# Shaping a minibinder for 3-hydroxyacyl-CoA dehydrogenase

The binder covers a surface made of the target's N-terminal strand, the proline-rich loop that follows it, and parts of nearby strands and a helix. The target is a bacterial 3-hydroxyacyl-CoA dehydrogenase, and its partner is an 83-residue minibinder. Every structure and binding outcome here comes from computation, with nothing measured.

Target sequence: MILKIEPLKPGEIVPAPLDIYRCNVVAEWVDYNNHMTEAAYLTAFGWASDVLFQYIGINDDYRAAGHSYYTVETHIIYEREADLDDKLRVTTQVLDFDAKRLHFNHEMFNVATNVRLSTCEQMLVHVDSQAAKSAPIPASVATALTAIKQSHGRLPTPPEIGRTMKIRQKN

Starting binder: QELYEITRVFYFDDVERAARLKKGMRHLRQGVLLTIAKSEYDPKDDEQVLVVTGRGRFDDPVDFVEKFYSAFMDVLQEVLRAN

This is the structural model for those sequences.
Amino acid sequence: MILKIEPLKPGEIVPAPLDIYRCNVVAEWVDYNNHMTEAAYLTAFGWASDVLFQYIGINDDYRAAGHSYYTVETHIIYEREADLDDKLRVTTQVLDFDAKRLHFNHEMFNVATNVRLSTCEQMLVHVDSQAAKSAPIPASVATALTAIKQSHGRLPTPPEIGRTMKIRQKN
Amino acid sequence: QELYEITRVFYFDDVERAARLKKGMRHLRQGVLLTIAKSEYDPKDDEQVLVVTGRGRFDDPVDFVEKFYSAFMDVLQEVLRAN
Repeated sequence: MILKIEPLKPGEIVPAPLDIYRCNVVAEWVDYNNHMTEAAYLTAFGWASDVLFQYIGINDDYRAAGHSYYTVETHIIYEREADLDDKLRVTTQVLDFDAKRLHFNHEMFNVATNVRLSTCEQMLVHVDSQAAKSAPIPASVATALTAIKQSHGRLPTPPEIGRTMKIRQKN
Repeated sequence: QELYEITRVFYFDDVERAARLKKGMRHLRQGVLLTIAKSEYDPKDDEQVLVVTGRGRFDDPVDFVEKFYSAFMDVLQEVLRAN
């Protein structure tokens, strides 16, 4: 199920982090062991990103006008499995943005156990779809992202941000 | 503690499931009393529109807003799971 929300209005308090997206692990998302597949994690994170986009005013009308954010890099860390019929929630923390770029981190949790299952760090670029090139965000989006970054800045930076893959020593 | 109130609008493409939350329903979660002020189908976009009001007594309005969203998502998840 896809949740859409009303865009952030000026002066509204921004929750930190965003903790709005909910879903169930469906049959199409699991393998023969009823474990959620690697690709399904990204699918769920993608729907959580759509909640952020709605919140900052990037909806179907905005995209029809020829503008959107394009994902250019994704780092997923898988920590725990999810099983068929598990209930999931996904948080979003906006880390930074500028005139064209947006950097955020998602965290996925099992609702019943409150155990973190996965993280997803993404870098996006705002584009003019017709011109096929990057373009600055409009003032309305910049205003929303400024308010969100100010609220989310009170949260610590997740330790996995910027982490390179390497074999680590066990402690 | 002070009494806080918030109203937010939510849109769902799963019209049948979201419509289980009907106007006038009330749910108390995490110290927030949630009231469904409106639950209507929008045929233009084929979406269910929920207007949700939360009320609660909190020391911190930021905590209230966070609990409002968390509480509504808990109720939503519970209602949508029921068949």

Each step mutates the parent sequence, meaning the best binder so far, and is judged against it.

## The first strand and its surroundings

Problem: In step 1, is predicted binding lost with R8K and M73E?

Solution: Yes, it declines sharply in the model, and neither mutation is kept. In the parent sequence, R8 on the first strand forms a salt bridge with target E12, while M73 on the second helix rests against target L3, I20 and R22. The variant cannot be placed reliably. A glutamate may be costly beside those hydrophobic residues, but the two mutations are not tested apart.

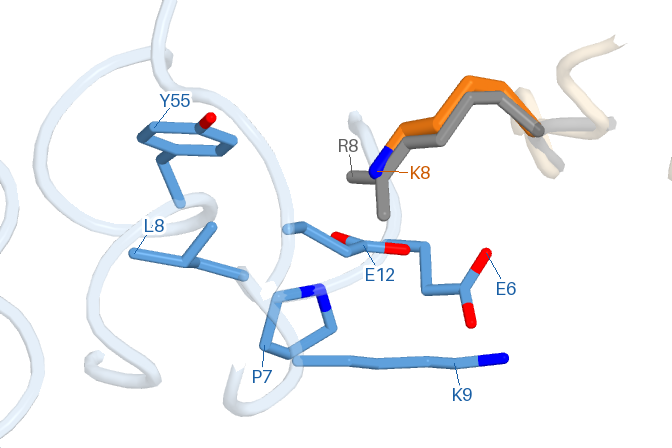
R8K is overlaid on the parent pose near target E6, K9 and E12, with the old side chain gray, the new one orange and target residues blue. Dashes in these pictures mark polar contacts in a single prediction; the discussion ignores those that don't recur across predictions.

Problem: Step 2 is R8D: keep or toss, binding-wise?

Solution: Either, since predicted binding is about the same, and the parent sequence stays. The binder adopts a different pose, in which D8 touches and hydrogen-bonds to target Y70. The tie therefore does not show that an acid is tolerated next to target E12, the arginine's former partner.

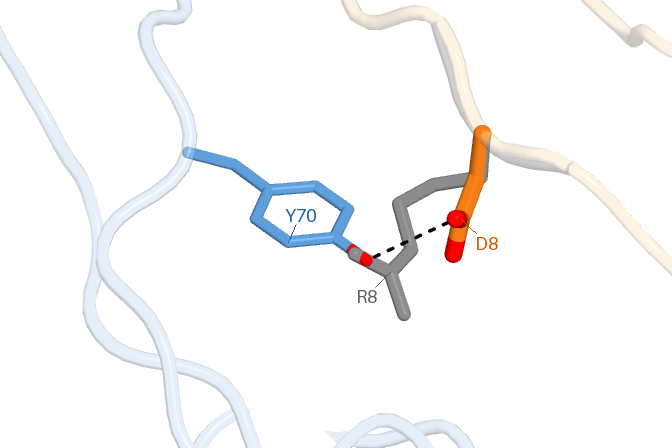
R8D appears beside target Y70, with the old binder laid onto the new pose.

Problem: Is V9T, in step 3, a neutral change as far as binding goes?

Solution: No, it is predicted to be highly beneficial, and it joins the parent sequence. Binder V9 lies against target E6 and makes a backbone hydrogen bond to it. Threonine keeps both contacts and adds a side-chain hydrogen bond, while binder D13 gains contact with target M1. A hydroxyl on the same strand-friendly branched shape plausibly suits a glutamate neighbor, though the extra bond does not persist in later models.

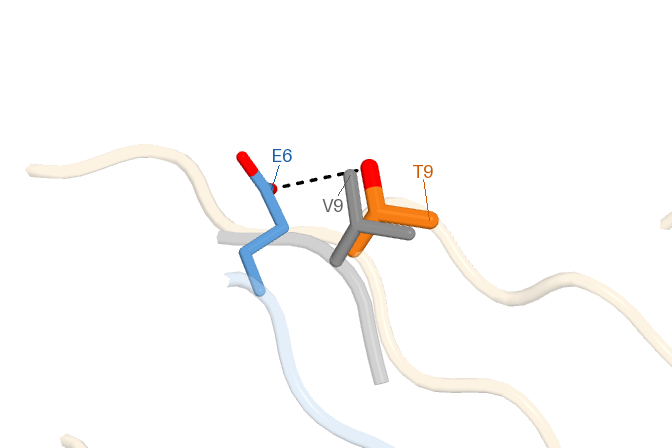
V9T is shown with target E6.

Problem: How do Y11E and F12V rate in step 4: helpful, harmful or neutral?

Solution: Harmful, by prediction, so the pair is dropped. Binder E11 retains the tyrosine's backbone pairing and contact with target K4, but V12 only grazes target M1 and L3, where F12 fits closely. Losing two aromatic rings may thin the strand's packing, although neither mutation can be blamed alone.

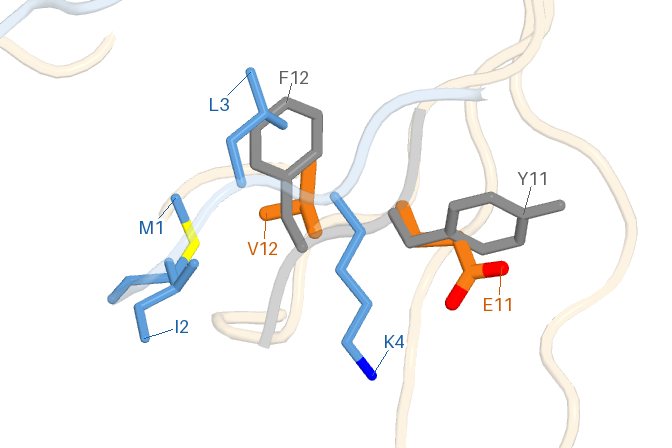
Y11E and F12V are shown along target M1, I2, L3 and K4.

Problem: What is the expected binding outcome of R8V in step 5, relative to the parent sequence?

Solution: Binding is expected to be severely impaired, and R8 stays. Valine cannot replace the salt bridge to target E12, and no dependable pose emerges. This single mutation suggests that the positive charge helps hold the binder in this particular orientation.

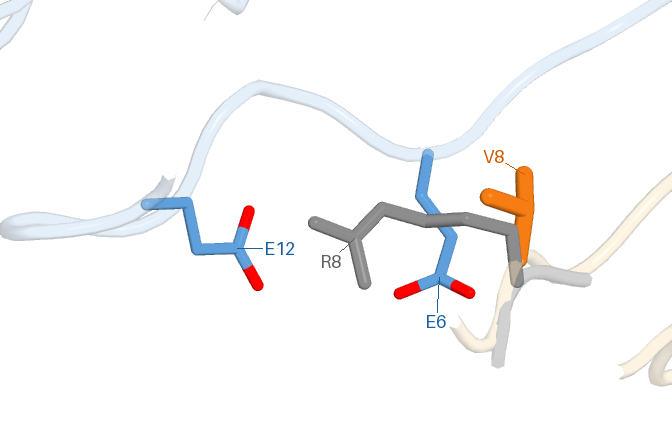
R8V is overlaid on the parent pose beside target E6 and E12.

## The second helix and the neighboring loop

Problem: Would the step 6 variant, F12V with R81T, outcompete the parent sequence for the target?

Solution: Yes, the prediction is that it would, and both mutations are carried forward. Binder R81 hydrogen-bonds to target N24 but also presses against the like-charged target K87. T81 only skims them in this model, and V12 again gives up close packing with target M1 and L3. Relief of repulsion is a possible explanation, but that charge pairing also disappears in step 4, so it is no guarantee of improvement.

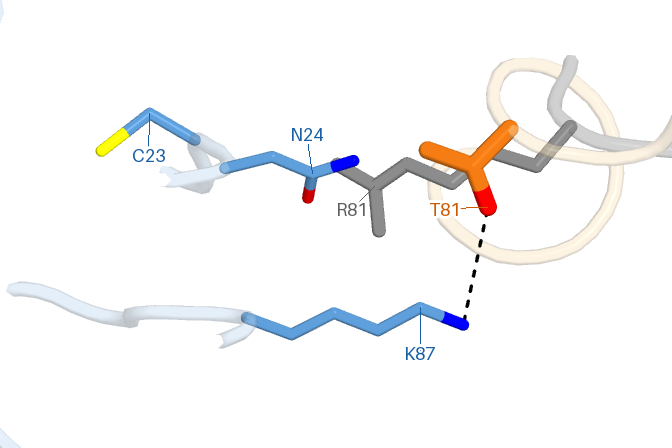
R81T is shown near target C23, N24 and K87.

Problem: In step 7, is predicted binding lost with D13A and E66T?

Solution: No, the model shows a gain, and both enter the parent sequence. In the binder's loop, A13 loses the aspartate's side-chain hydrogen bond to target I2 but keeps the backbone pairing and packing. On the helix, E66 touches target P15 and P17 while sitting near the acidic target D19. T66 instead meets target P15 and A16 and hydrogen-bonds to the A16 backbone. A short, neutral hydroxyl side chain may suit this spot better, though the gain belongs to the pair.

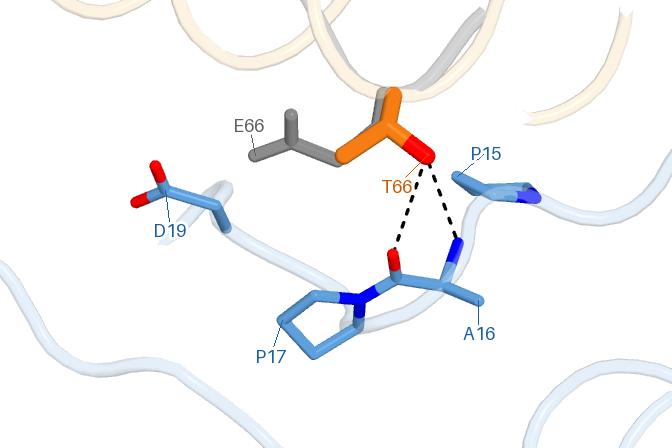
E66T is shown with target P15, A16, P17 and D19.

## The sheet facing the target's N-terminus

Problem: Step 8 is T9Y: keep or toss, binding-wise?

Solution: Toss, because predicted binding worsens. Tyrosine makes the same backbone hydrogen bond and packing contact with target E6 as threonine, so the contacts do not explain the decline.

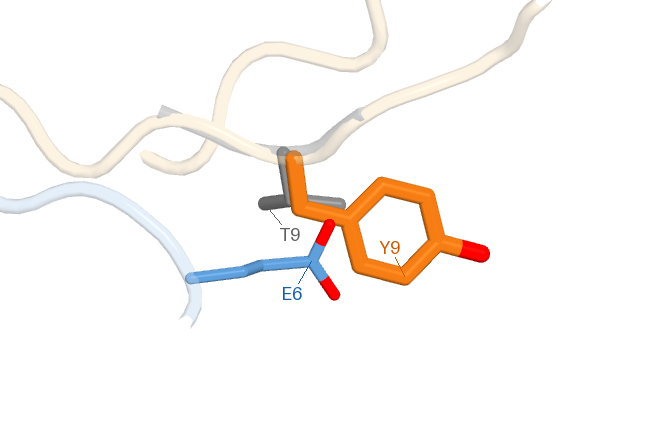
T9Y is shown beside target E6.

Problem: Is R8K with E47W, in step 9, a neutral change for binding?

Solution: Yes, it is computed to be neutral, and the parent sequence stands. Binder K8 preserves the salt bridge to target E12, although it comes near the positive target K9. On the fourth strand, W47 trades a salt bridge with target K4 for packing against target I2 and K4. Binder M73, L76 and Q77 also gain contact with target M1. These gains and costs may cancel.

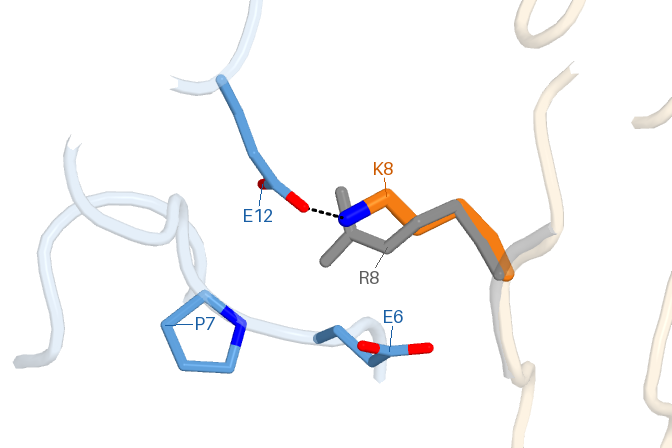
R8K is shown with target E6, P7 and E12.

## Across the helix and the sheet

Problem: How do Y11V and V62A rate in step 10: helpful, harmful or neutral?

Solution: Harmful to modelled binding, and neither is kept. Binder V11 still touches target K4 and pairs with the backbone of target L3 and K4. Binder V62 nestles against target I13, A16 and R154, whereas alanine scarcely reaches target I13 and V14. Binder F10 also loses target L3, and binder D60 loses its salt bridge to target R154. The smaller side chains may together loosen the interface.

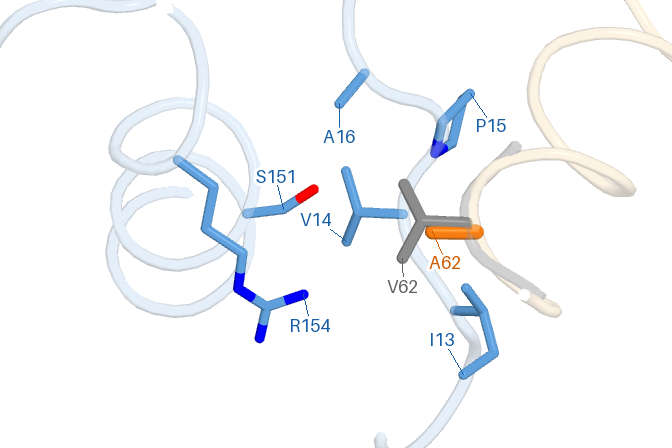
V62A is shown among target I13, V14, A16 and R154.

Problem: What is the expected binding outcome of V62Y with T66M in step 11?

Solution: Binding is expected to be weaker than that of the parent sequence, which is retained. Binder Y62 keeps target I13 and R154 but exchanges A16 for S151. Binder M66 lies against target P15 and P17, without threonine's hydrogen bond to the target A16 backbone. Both positions thus let go of A16, which may account for the decline.

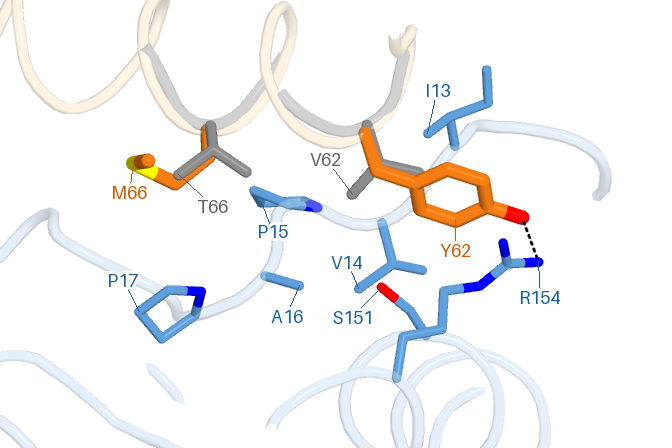
V62Y and T66M are shown with target I13, P15, A16, P17, S151 and R154.

Problem: Would the step 12 variant, T9R with Y11W, outcompete the parent sequence?

Solution: Plausibly not, as the predictions look evenly matched, and the parent sequence stays. Binder R9 holds target E6 just as threonine does. Binder W11 keeps the backbone pairing with target K4 and extends its packing to target I5 and E6. The broader contact brings no net advantage in this combination.

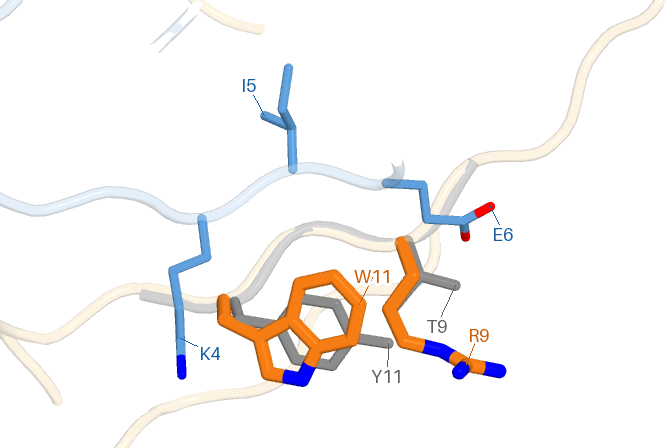
T9R and Y11W are shown along target K4, I5 and E6.

Problem: In step 13, is predicted binding lost with R8Y and S70V?

Solution: Yes, it falls steeply in the model, and both are discarded. Binder R8 pairs with target E12, and binder S70 hydrogen-bonds to target D19 and R22. The variant has no trustworthy pose. Removing the charge and the serine hydroxyl probably disturbs separate polar anchors, and step 5 shows that replacing R8 alone can cause a drop this large.

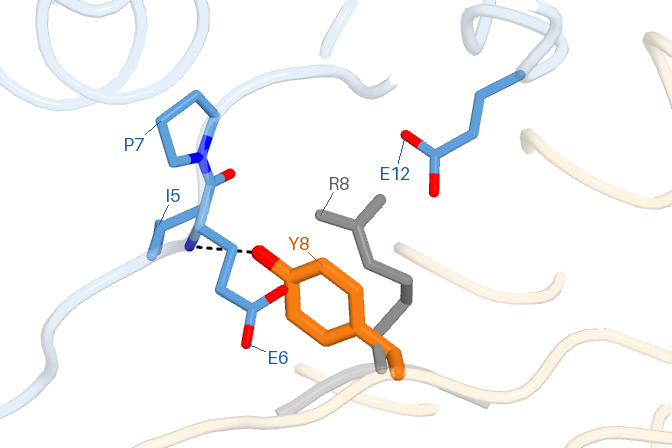
R8Y is overlaid on the parent pose near target I5, E6, P7 and E12.

Problem: Step 14 is V62E with V65M: keep or toss, binding-wise?

Solution: Either, because computed binding is essentially unaffected, and neither is adopted. Binder E62 keeps valine's contact with target I13 and A16, adding hydrogen bonds to target A16 and S151 and a salt bridge to target R154. Binder M65 covers target I13 and P15, as V65 does, while binder T66 shifts from target P15 toward P17. The cost of stripping water from glutamate may offset the new bonds.

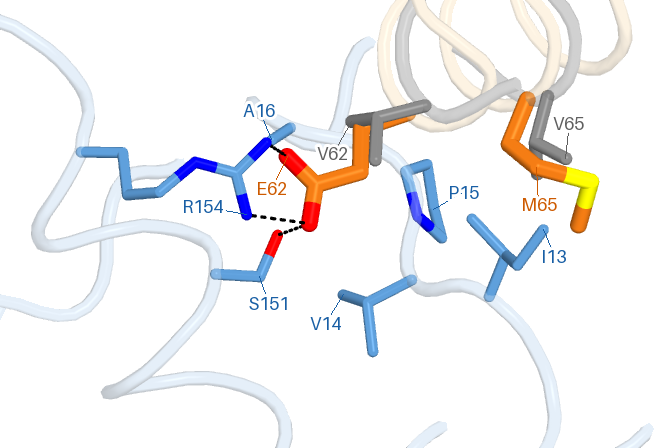
V62E and V65M are shown with target I13, P15, A16, S151 and R154.

Problem: Is E47K, in step 15, a neutral change as far as binding goes?

Solution: Yes, it is predicted to be neutral, and E47 stays. The salt bridge to target K4 gives way to a hydrogen bond from binder K47 to the backbone of target M1. That bridge appears to be replaceable, which agrees with step 9.

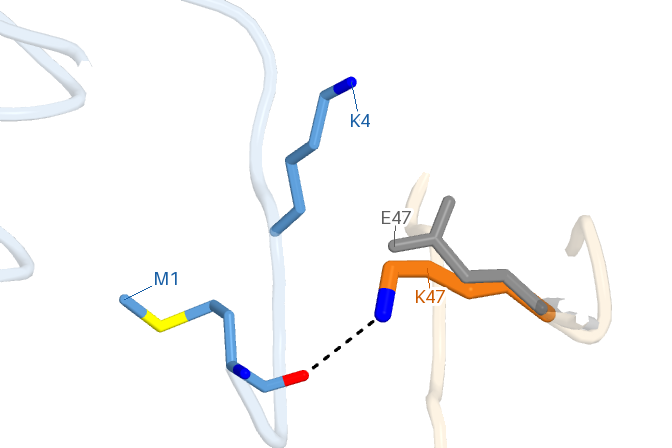
E47K is shown with target M1 and K4.

## The whole interface

The best design is the one from step 7, carrying V9T, F12V, D13A, E66T and R81T. It is predicted to bind far better than the start, and its interface is modelled with confidence.

Final binder: QELYEITRTFYVADVERAARLKKGMRHLRQGVLLTIAKSEYDPKDDEQVLVVTGRGRFDDPVDFVTKFYSAFMDVLQEVLTAN

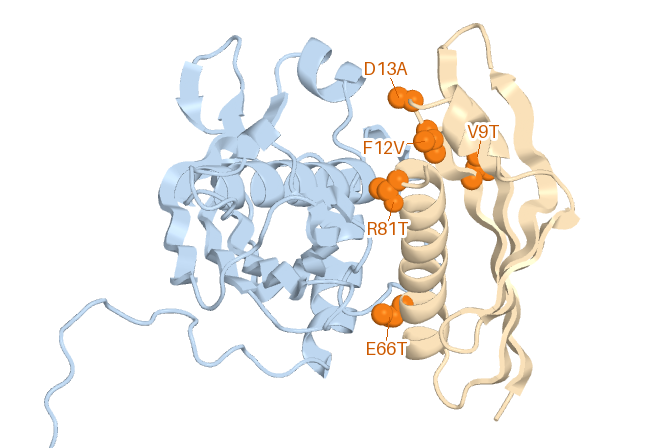
The final complex shows the target in pale blue and the binder in pale orange, with side chains that differ from the start as orange spheres.

The predictions favor a binder that pairs its backbone with target I2 and K4 through positions 13 and 11, and sets F10 against target L3 and I5. In this pose, binder position 8 prefers a positive side chain for target E12. At position 9, threonine does better than valine or tyrosine beside target E6, while position 47 tolerates varied chemistry.

On the binder's helix, the models favor hydrophobic V62, V65, Y69 and M73 over target L3, I13, P15 and I20, though position 62 also accepts glutamate alongside M65. Small hydroxyl side chains at binder positions 66, 70 and 81 supply hydrogen bonds to the target's A16 backbone, its D19 and R22, and its K87, respectively.

The clearest thing to avoid is a hydrophobic replacement for binder R8. With less certainty, because the mutations come in pairs, the predictions also disfavor an acid at 73, valine at 70, very small or bulky residues at 62, and like charges facing target D19 or K87.